A phenylalanine on a loop, beside a largely nonpolar helical surface edged with acidic residues, distinguishes this site on a bacterial hydrogenase maturation protease. All structures and binding effects described here were predicted by computation, and none was measured.

Target sequence: MDVKVIAVGNSFYGDDGVGAAVLDAIRESDSLPGIELIDIHTDALALLDHLEPGRAHIIVDAAQMGLEPGDVVAFRPDEVKLRIRQDNLSVHGFGLPEAFAMARQIGRMPEKVLIVGVEPARIVIDTGLSDVVAAAVPRVVSIIQAEVDPDGG

Starting minibinder, 71 residues: MKLSSEELYEYFRLLVIYFLEADDSEEKEETYEEMLEIFEEMERAARSDEDEEYVRTARRLLEFAKIAVQQ

In the starting model, binder helix 1 ran from the target loop containing H92, G93 and F94 to target E98, A101, M102 and Q105. Helix 3 covered target L45, L48, M102 and I106, while helix 2 supplied a hydrogen bond to target Q105. Each step modified the best design so far, called the current lead.

## Step 1: positions 19 and 64

F to M at both positions 19 and 64 was predicted to be strongly deleterious. Binder F19 had only grazed target Q105, whereas F64 had rested against target L48, M102 and I106. The variant could not be placed reliably. Losing the ring at 64 was a plausible cause, although neither substitution was tested alone.

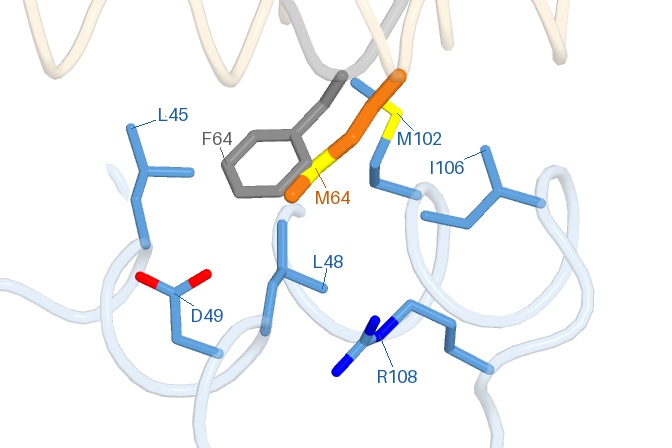
F to M at position 64, with the old side chain gray, the new one orange, and target residues including L48, M102 and I106 blue. Each close-up shows one of several predicted models, with close polar atoms joined by dashes; only those that persist from model to model count as bonds in the text.

## Step 2: positions 57 and 61

T to P at position 57 with L to I at position 61 was expected to enhance affinity, and both were carried forward. On helix 3, I61 kept leucine's contacts with target L45 and F94. Threonine had skimmed target L45, V91 and H92, and proline skimmed only L45. These contacts did not explain the gain.

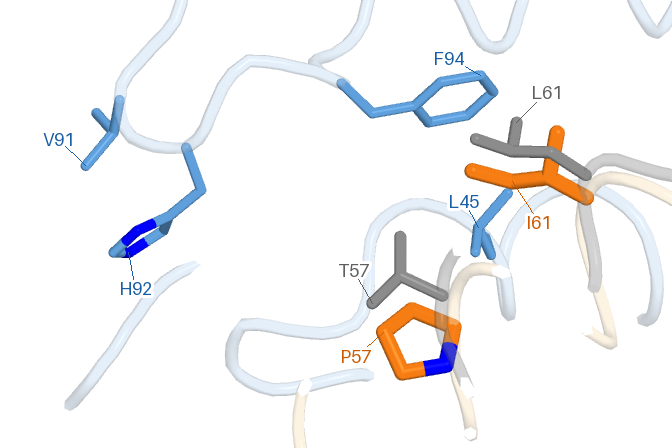
L to I at position 61 and T to P at position 57, with target L45, V91, H92 and F94.

## Step 3: positions 16, 64 and 68

Combining V to A at position 16, F to I at position 64 and A to S at position 68 gave a far inferior design by the score. Binder V16 had contacted target F94, F64 the patch around target M102, and A68 target Q105. No dependable binding arrangement emerged, perhaps because both main helices lost nonpolar surface.

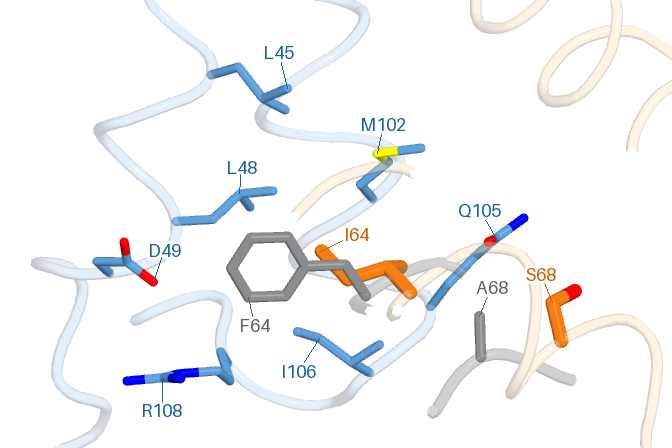
F to I at position 64 and A to S at position 68, near target L48, M102, Q105 and I106.

## Step 4: positions 1, 64 and 69

M to S at position 1, F to Y at position 64 and V to L at position 69 were together predicted to be beneficial, and the variant became the current lead. Tyrosine preserved the ring's contacts, reached target L45 and added a hydrogen bond to target D49. Binder positions 1 and 69 made no lasting contact before or after, so tyrosine was the likeliest contributor, though its effect was not isolated.

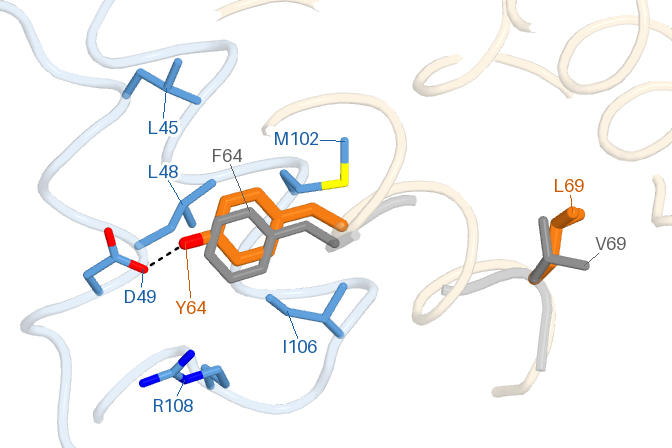
F to Y at position 64 and V to L at position 69, with target L45, L48, D49, M102 and I106.

## Step 5: position 17

I to H at position 17 was predicted to be neutral and was not kept. On helix 1, histidine replaced a glancing contact with target E98 by closer packing and a hydrogen bond. That bond may merely have repaid the cost of stripping water from the polar groups.

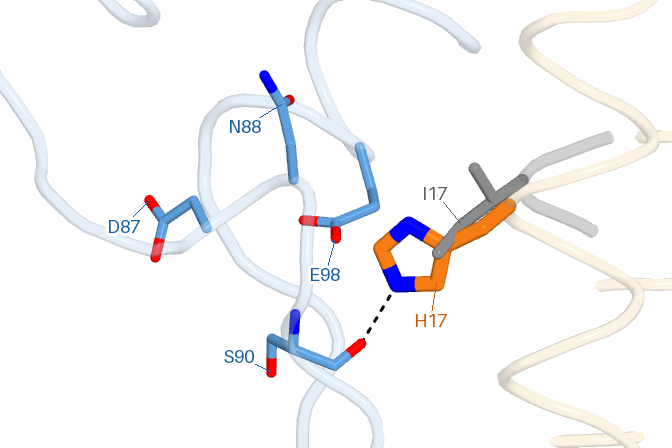
I to H at position 17, beside target D87, N88, S90 and E98.

## Step 6: position 49

D to G at binder position 49 made no appreciable difference by the score, so the current lead stood. Neither residue at this helix 3 position engaged the target. Elsewhere, binder R13 and V16 gained contact with target F94, while Y9 and Y64 lost their packing against target H92 and L45, respectively.

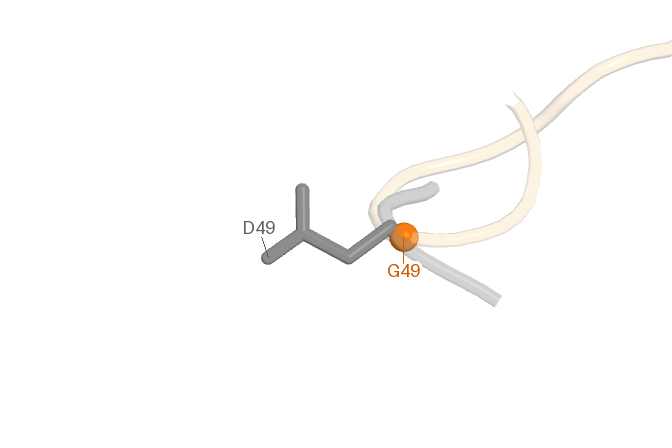
D to G at position 49, with the old binder overlaid on the new pose and no target residue near enough to draw.

## Step 7: positions 20 and 65

L to H at position 20 with A to N at position 65 was expected to reduce affinity sharply. Binder L20 had nestled among target E98, A101 and M102, its backbone hydrogen-bonded to Q105, and A65 had just reached target M102. The variant had no credible placement, suggesting that polar groups were poorly tolerated around this methionine.

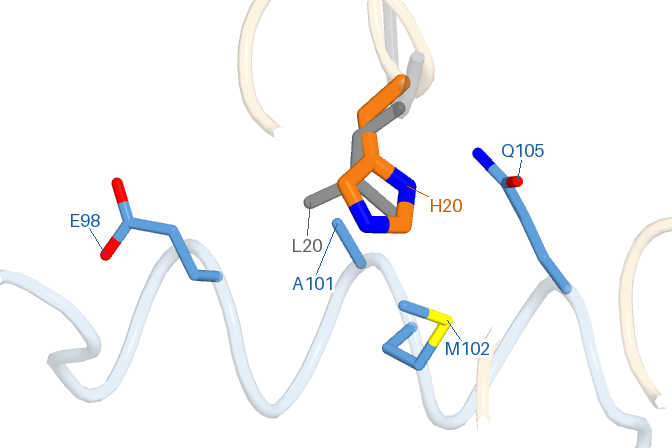
L to H at position 20, overlaid on the earlier pose, with target E98, A101, M102 and Q105.

## Step 8: position 13

R to I at position 13 was superior by the score and entered the current lead. From helix 1, arginine had lain against target G93, while isoleucine covered both G93 and F94. A compact hydrocarbon probably suited this aromatic loop better than a long, charged side chain. Binder V16 and R60 also gained packing against target F94 and L45, respectively, while Y9 eased away from target H92 and Y64 from target L45.

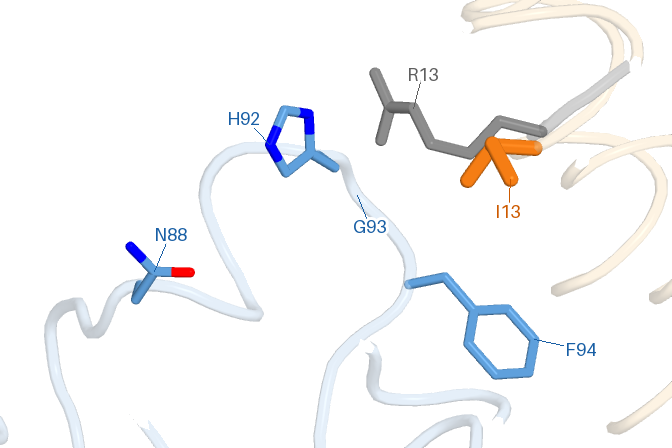
R to I at position 13, with target N88, H92, G93 and F94.

## Step 9: position 22

A neutral effect was predicted for A to S at position 22, which was not adopted. This binder loop position had no persistent target contact with either side chain.

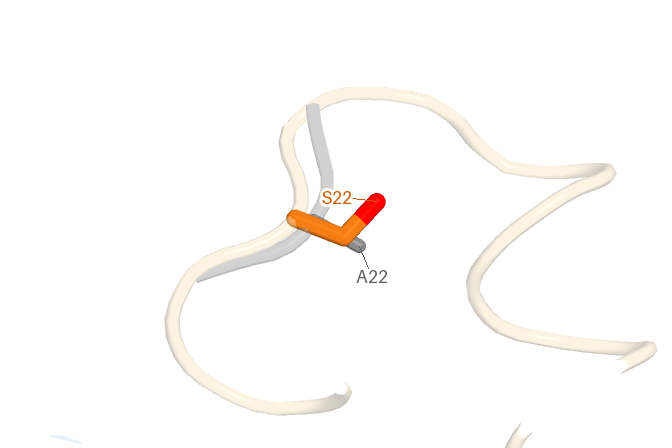
A to S at position 22, with no target residue close enough to show.

## Step 10: position 57

P to V at position 57 was expected to leave affinity about unchanged, and proline stayed. Valine sat more fully against target L45, but the added contact brought no evident advantage.

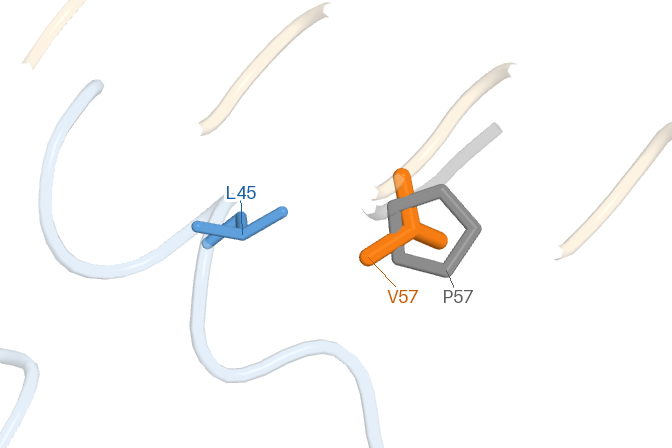
P to V at position 57, next to target L45.

## Step 11: position 13

I to K at position 13 was predicted to be deleterious. Lysine still met target F94 but lost G93. Binder R60 also left target L45, although I17 gained contact with target E98. As with arginine, a flexible, charged side chain appeared to fit the loop less well than isoleucine.

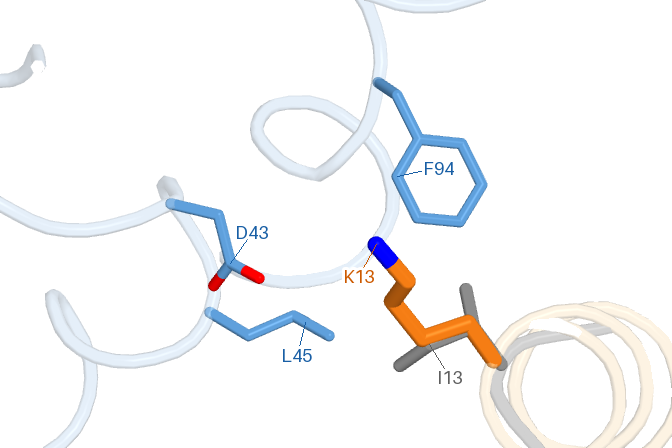
I to K at position 13, with the old binder overlaid on the new pose, near target D43, L45 and F94.

## Step 12: positions 57, 61 and 65

P to S at position 57, I to R at position 61 and A to D at position 65 were jointly expected to reduce affinity greatly. Binder I61 had packed against target L45 and F94, flanked by light contacts from P57 and A65. No reliable complex was obtained, plausibly because polar and charged groups now lined a face of helix 3 that had met nonpolar surface.

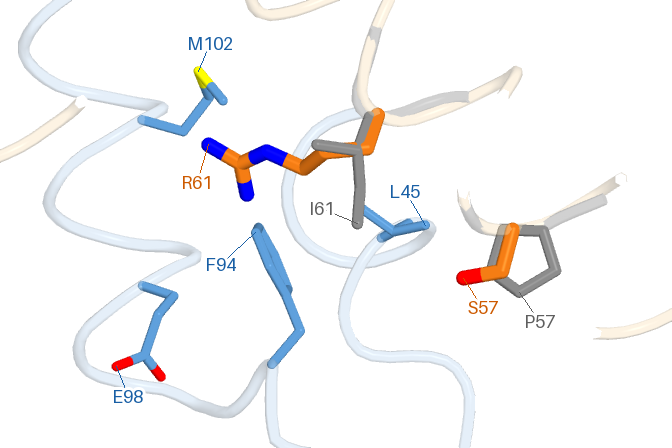
I to R at position 61 and P to S at position 57, overlaid on the earlier pose, with target L45, F94, E98 and M102.

## Step 13: positions 9 and 28

Pairing Y to N at position 9 with K to Y at position 28 proved inferior by the score. Asparagine hydrogen-bonded to the backbone of target H92, which Y9 had only brushed. On helix 2, Y28 retained lysine's hydrogen bond to target Q105 and added packing there, while binder Y54 gained contact with target H92. These additions left the decline unexplained.

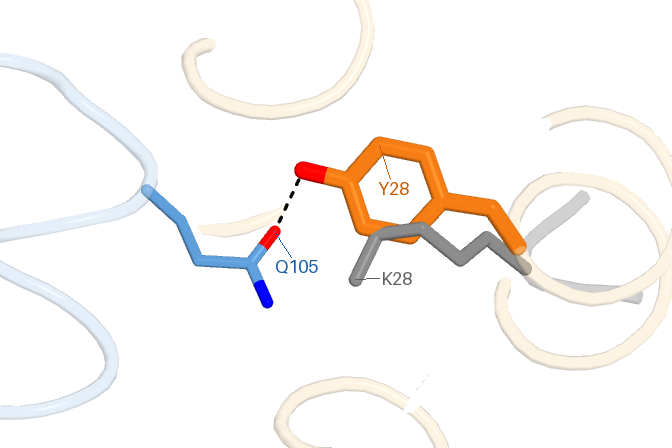
K to Y at position 28, beside target Q105.

## Step 14: positions 17, 20 and 68

The combination of I to V at position 17, L to A at position 20 and A to V at position 68 was predicted to be highly deleterious. Binder I17 had grazed target E98, L20 had covered target E98, A101 and M102, and A68 had abutted target Q105. The variant's placement was uncertain, but shortening L20 may have left a gap, and enlarging A68 may have caused crowding.

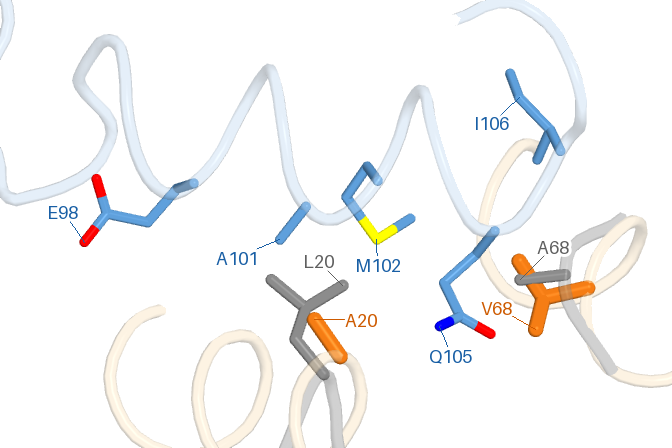
L to A at position 20 and A to V at position 68, with target E98, A101, M102, Q105 and I106.

## Step 15: position 9

Y to H at position 9 was roughly equivalent by the score and was not retained. Both rings made only marginal contact with target H92, consistent with a peripheral role for this helix 1 position.

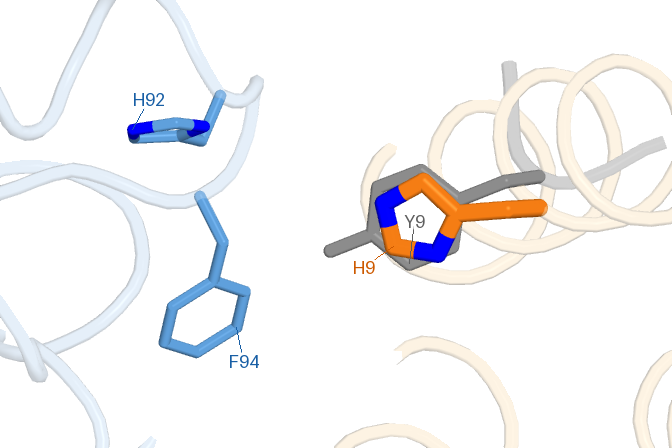
Y to H at position 9, near target H92 and F94.

## Step 16: positions 19, 28 and 64

F to K at position 19, K to A at position 28 and Y to R at position 64 were together expected to reduce affinity severely. The substitutions replaced the ring grazing target Q105, removed the lysine bonded to it, and exchanged the tyrosine on target L48, M102 and I106 for a charged residue. No convincing complex formed in the model, possibly because arginine suited that nonpolar patch poorly despite the nearby target D49.

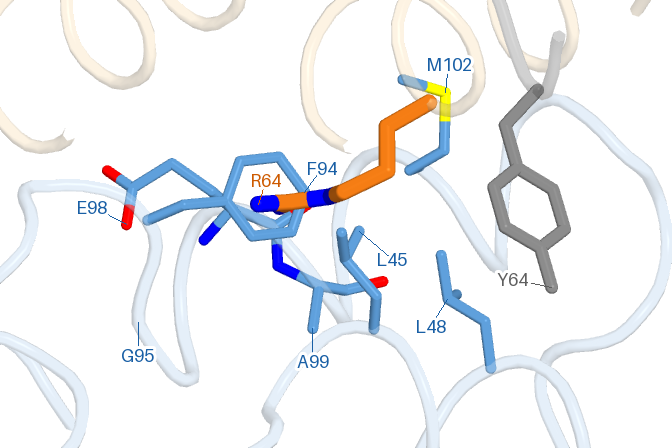
Y to R at position 64, overlaid on the earlier pose, with target L45, L48, F94, E98 and M102.

## Step 17: positions 20, 64 and 67

L to A at position 20, Y to W at position 64 and I to M at position 67 yielded a markedly inferior design by the score. Alanine kept target A101 and M102 but lost E98 and Q105. Tryptophan lay against target D49, I106 and R108, giving up L48, M102 and the hydrogen bond, and methionine lost isoleucine's contact with target I106.

The binder also shifted, bringing Y9 to target D43 and L45, and E10 to target H92. Binder I13 lost target G93, and R60 lost both target L45 and its salt bridge to target D43. Less bulk at 20 and more at 64 may together have upset the fit.

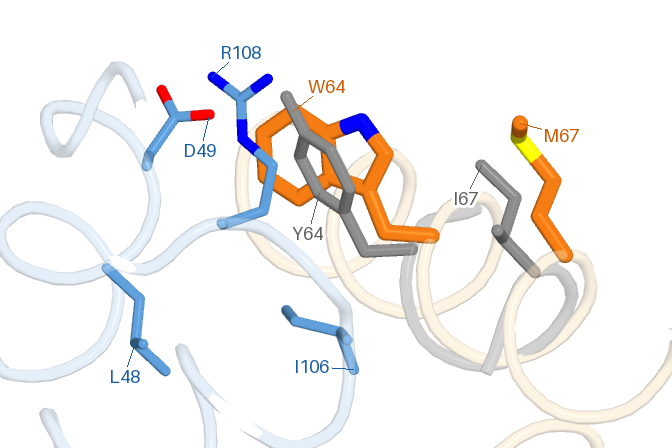
Y to W at position 64 and I to M at position 67, with the old binder overlaid on the new pose, near target L48, D49, I106 and R108.

## The resulting design

The best design arose at step 8 and was far superior to the start by the score. It carried S1, I13, P57, I61, Y64 and L69, and its interface was predicted with confidence.

Final sequence: SKLSSEELYEYFILLVIYFLEADDSEEKEETYEEMLEIFEEMERAARSDEDEEYVRPARRILEYAKIALQQ

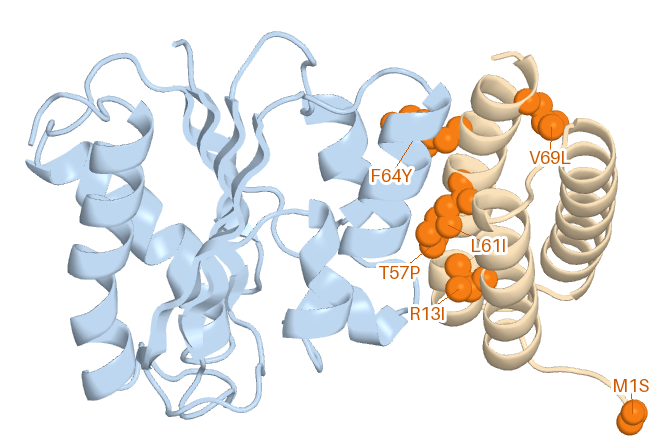
The whole final complex, with the target pale blue, the binder pale orange and side chains differing from the start as orange spheres.

On helix 1, the predictions favored aliphatic side chains: I13 and V16 against target F94, and L20 against target A101 and M102. On helix 3, they favored I61 against target L45 and F94, and Y64, whose ring covered target L48, M102 and I106 while its hydroxyl reached target D49. Around these, binder I67 met target I106, small A68 and hydrogen-bonding K28 met target Q105, and R60 formed salt bridges with target D43 and D49.

The predictions disfavored long, positively charged residues at binder position 13, the only preference isolated by single substitutions. Combined substitutions also argued against a smaller or polar residue at 20, polar or charged residues at 61 and 65, and methionine, isoleucine, arginine or tryptophan at 64. Extra hydrogen bonds or packing at positions 9, 17, 28 and 57 brought no predicted gain, so preserving the fit of the nonpolar center appeared to matter more than adding contacts at its edge.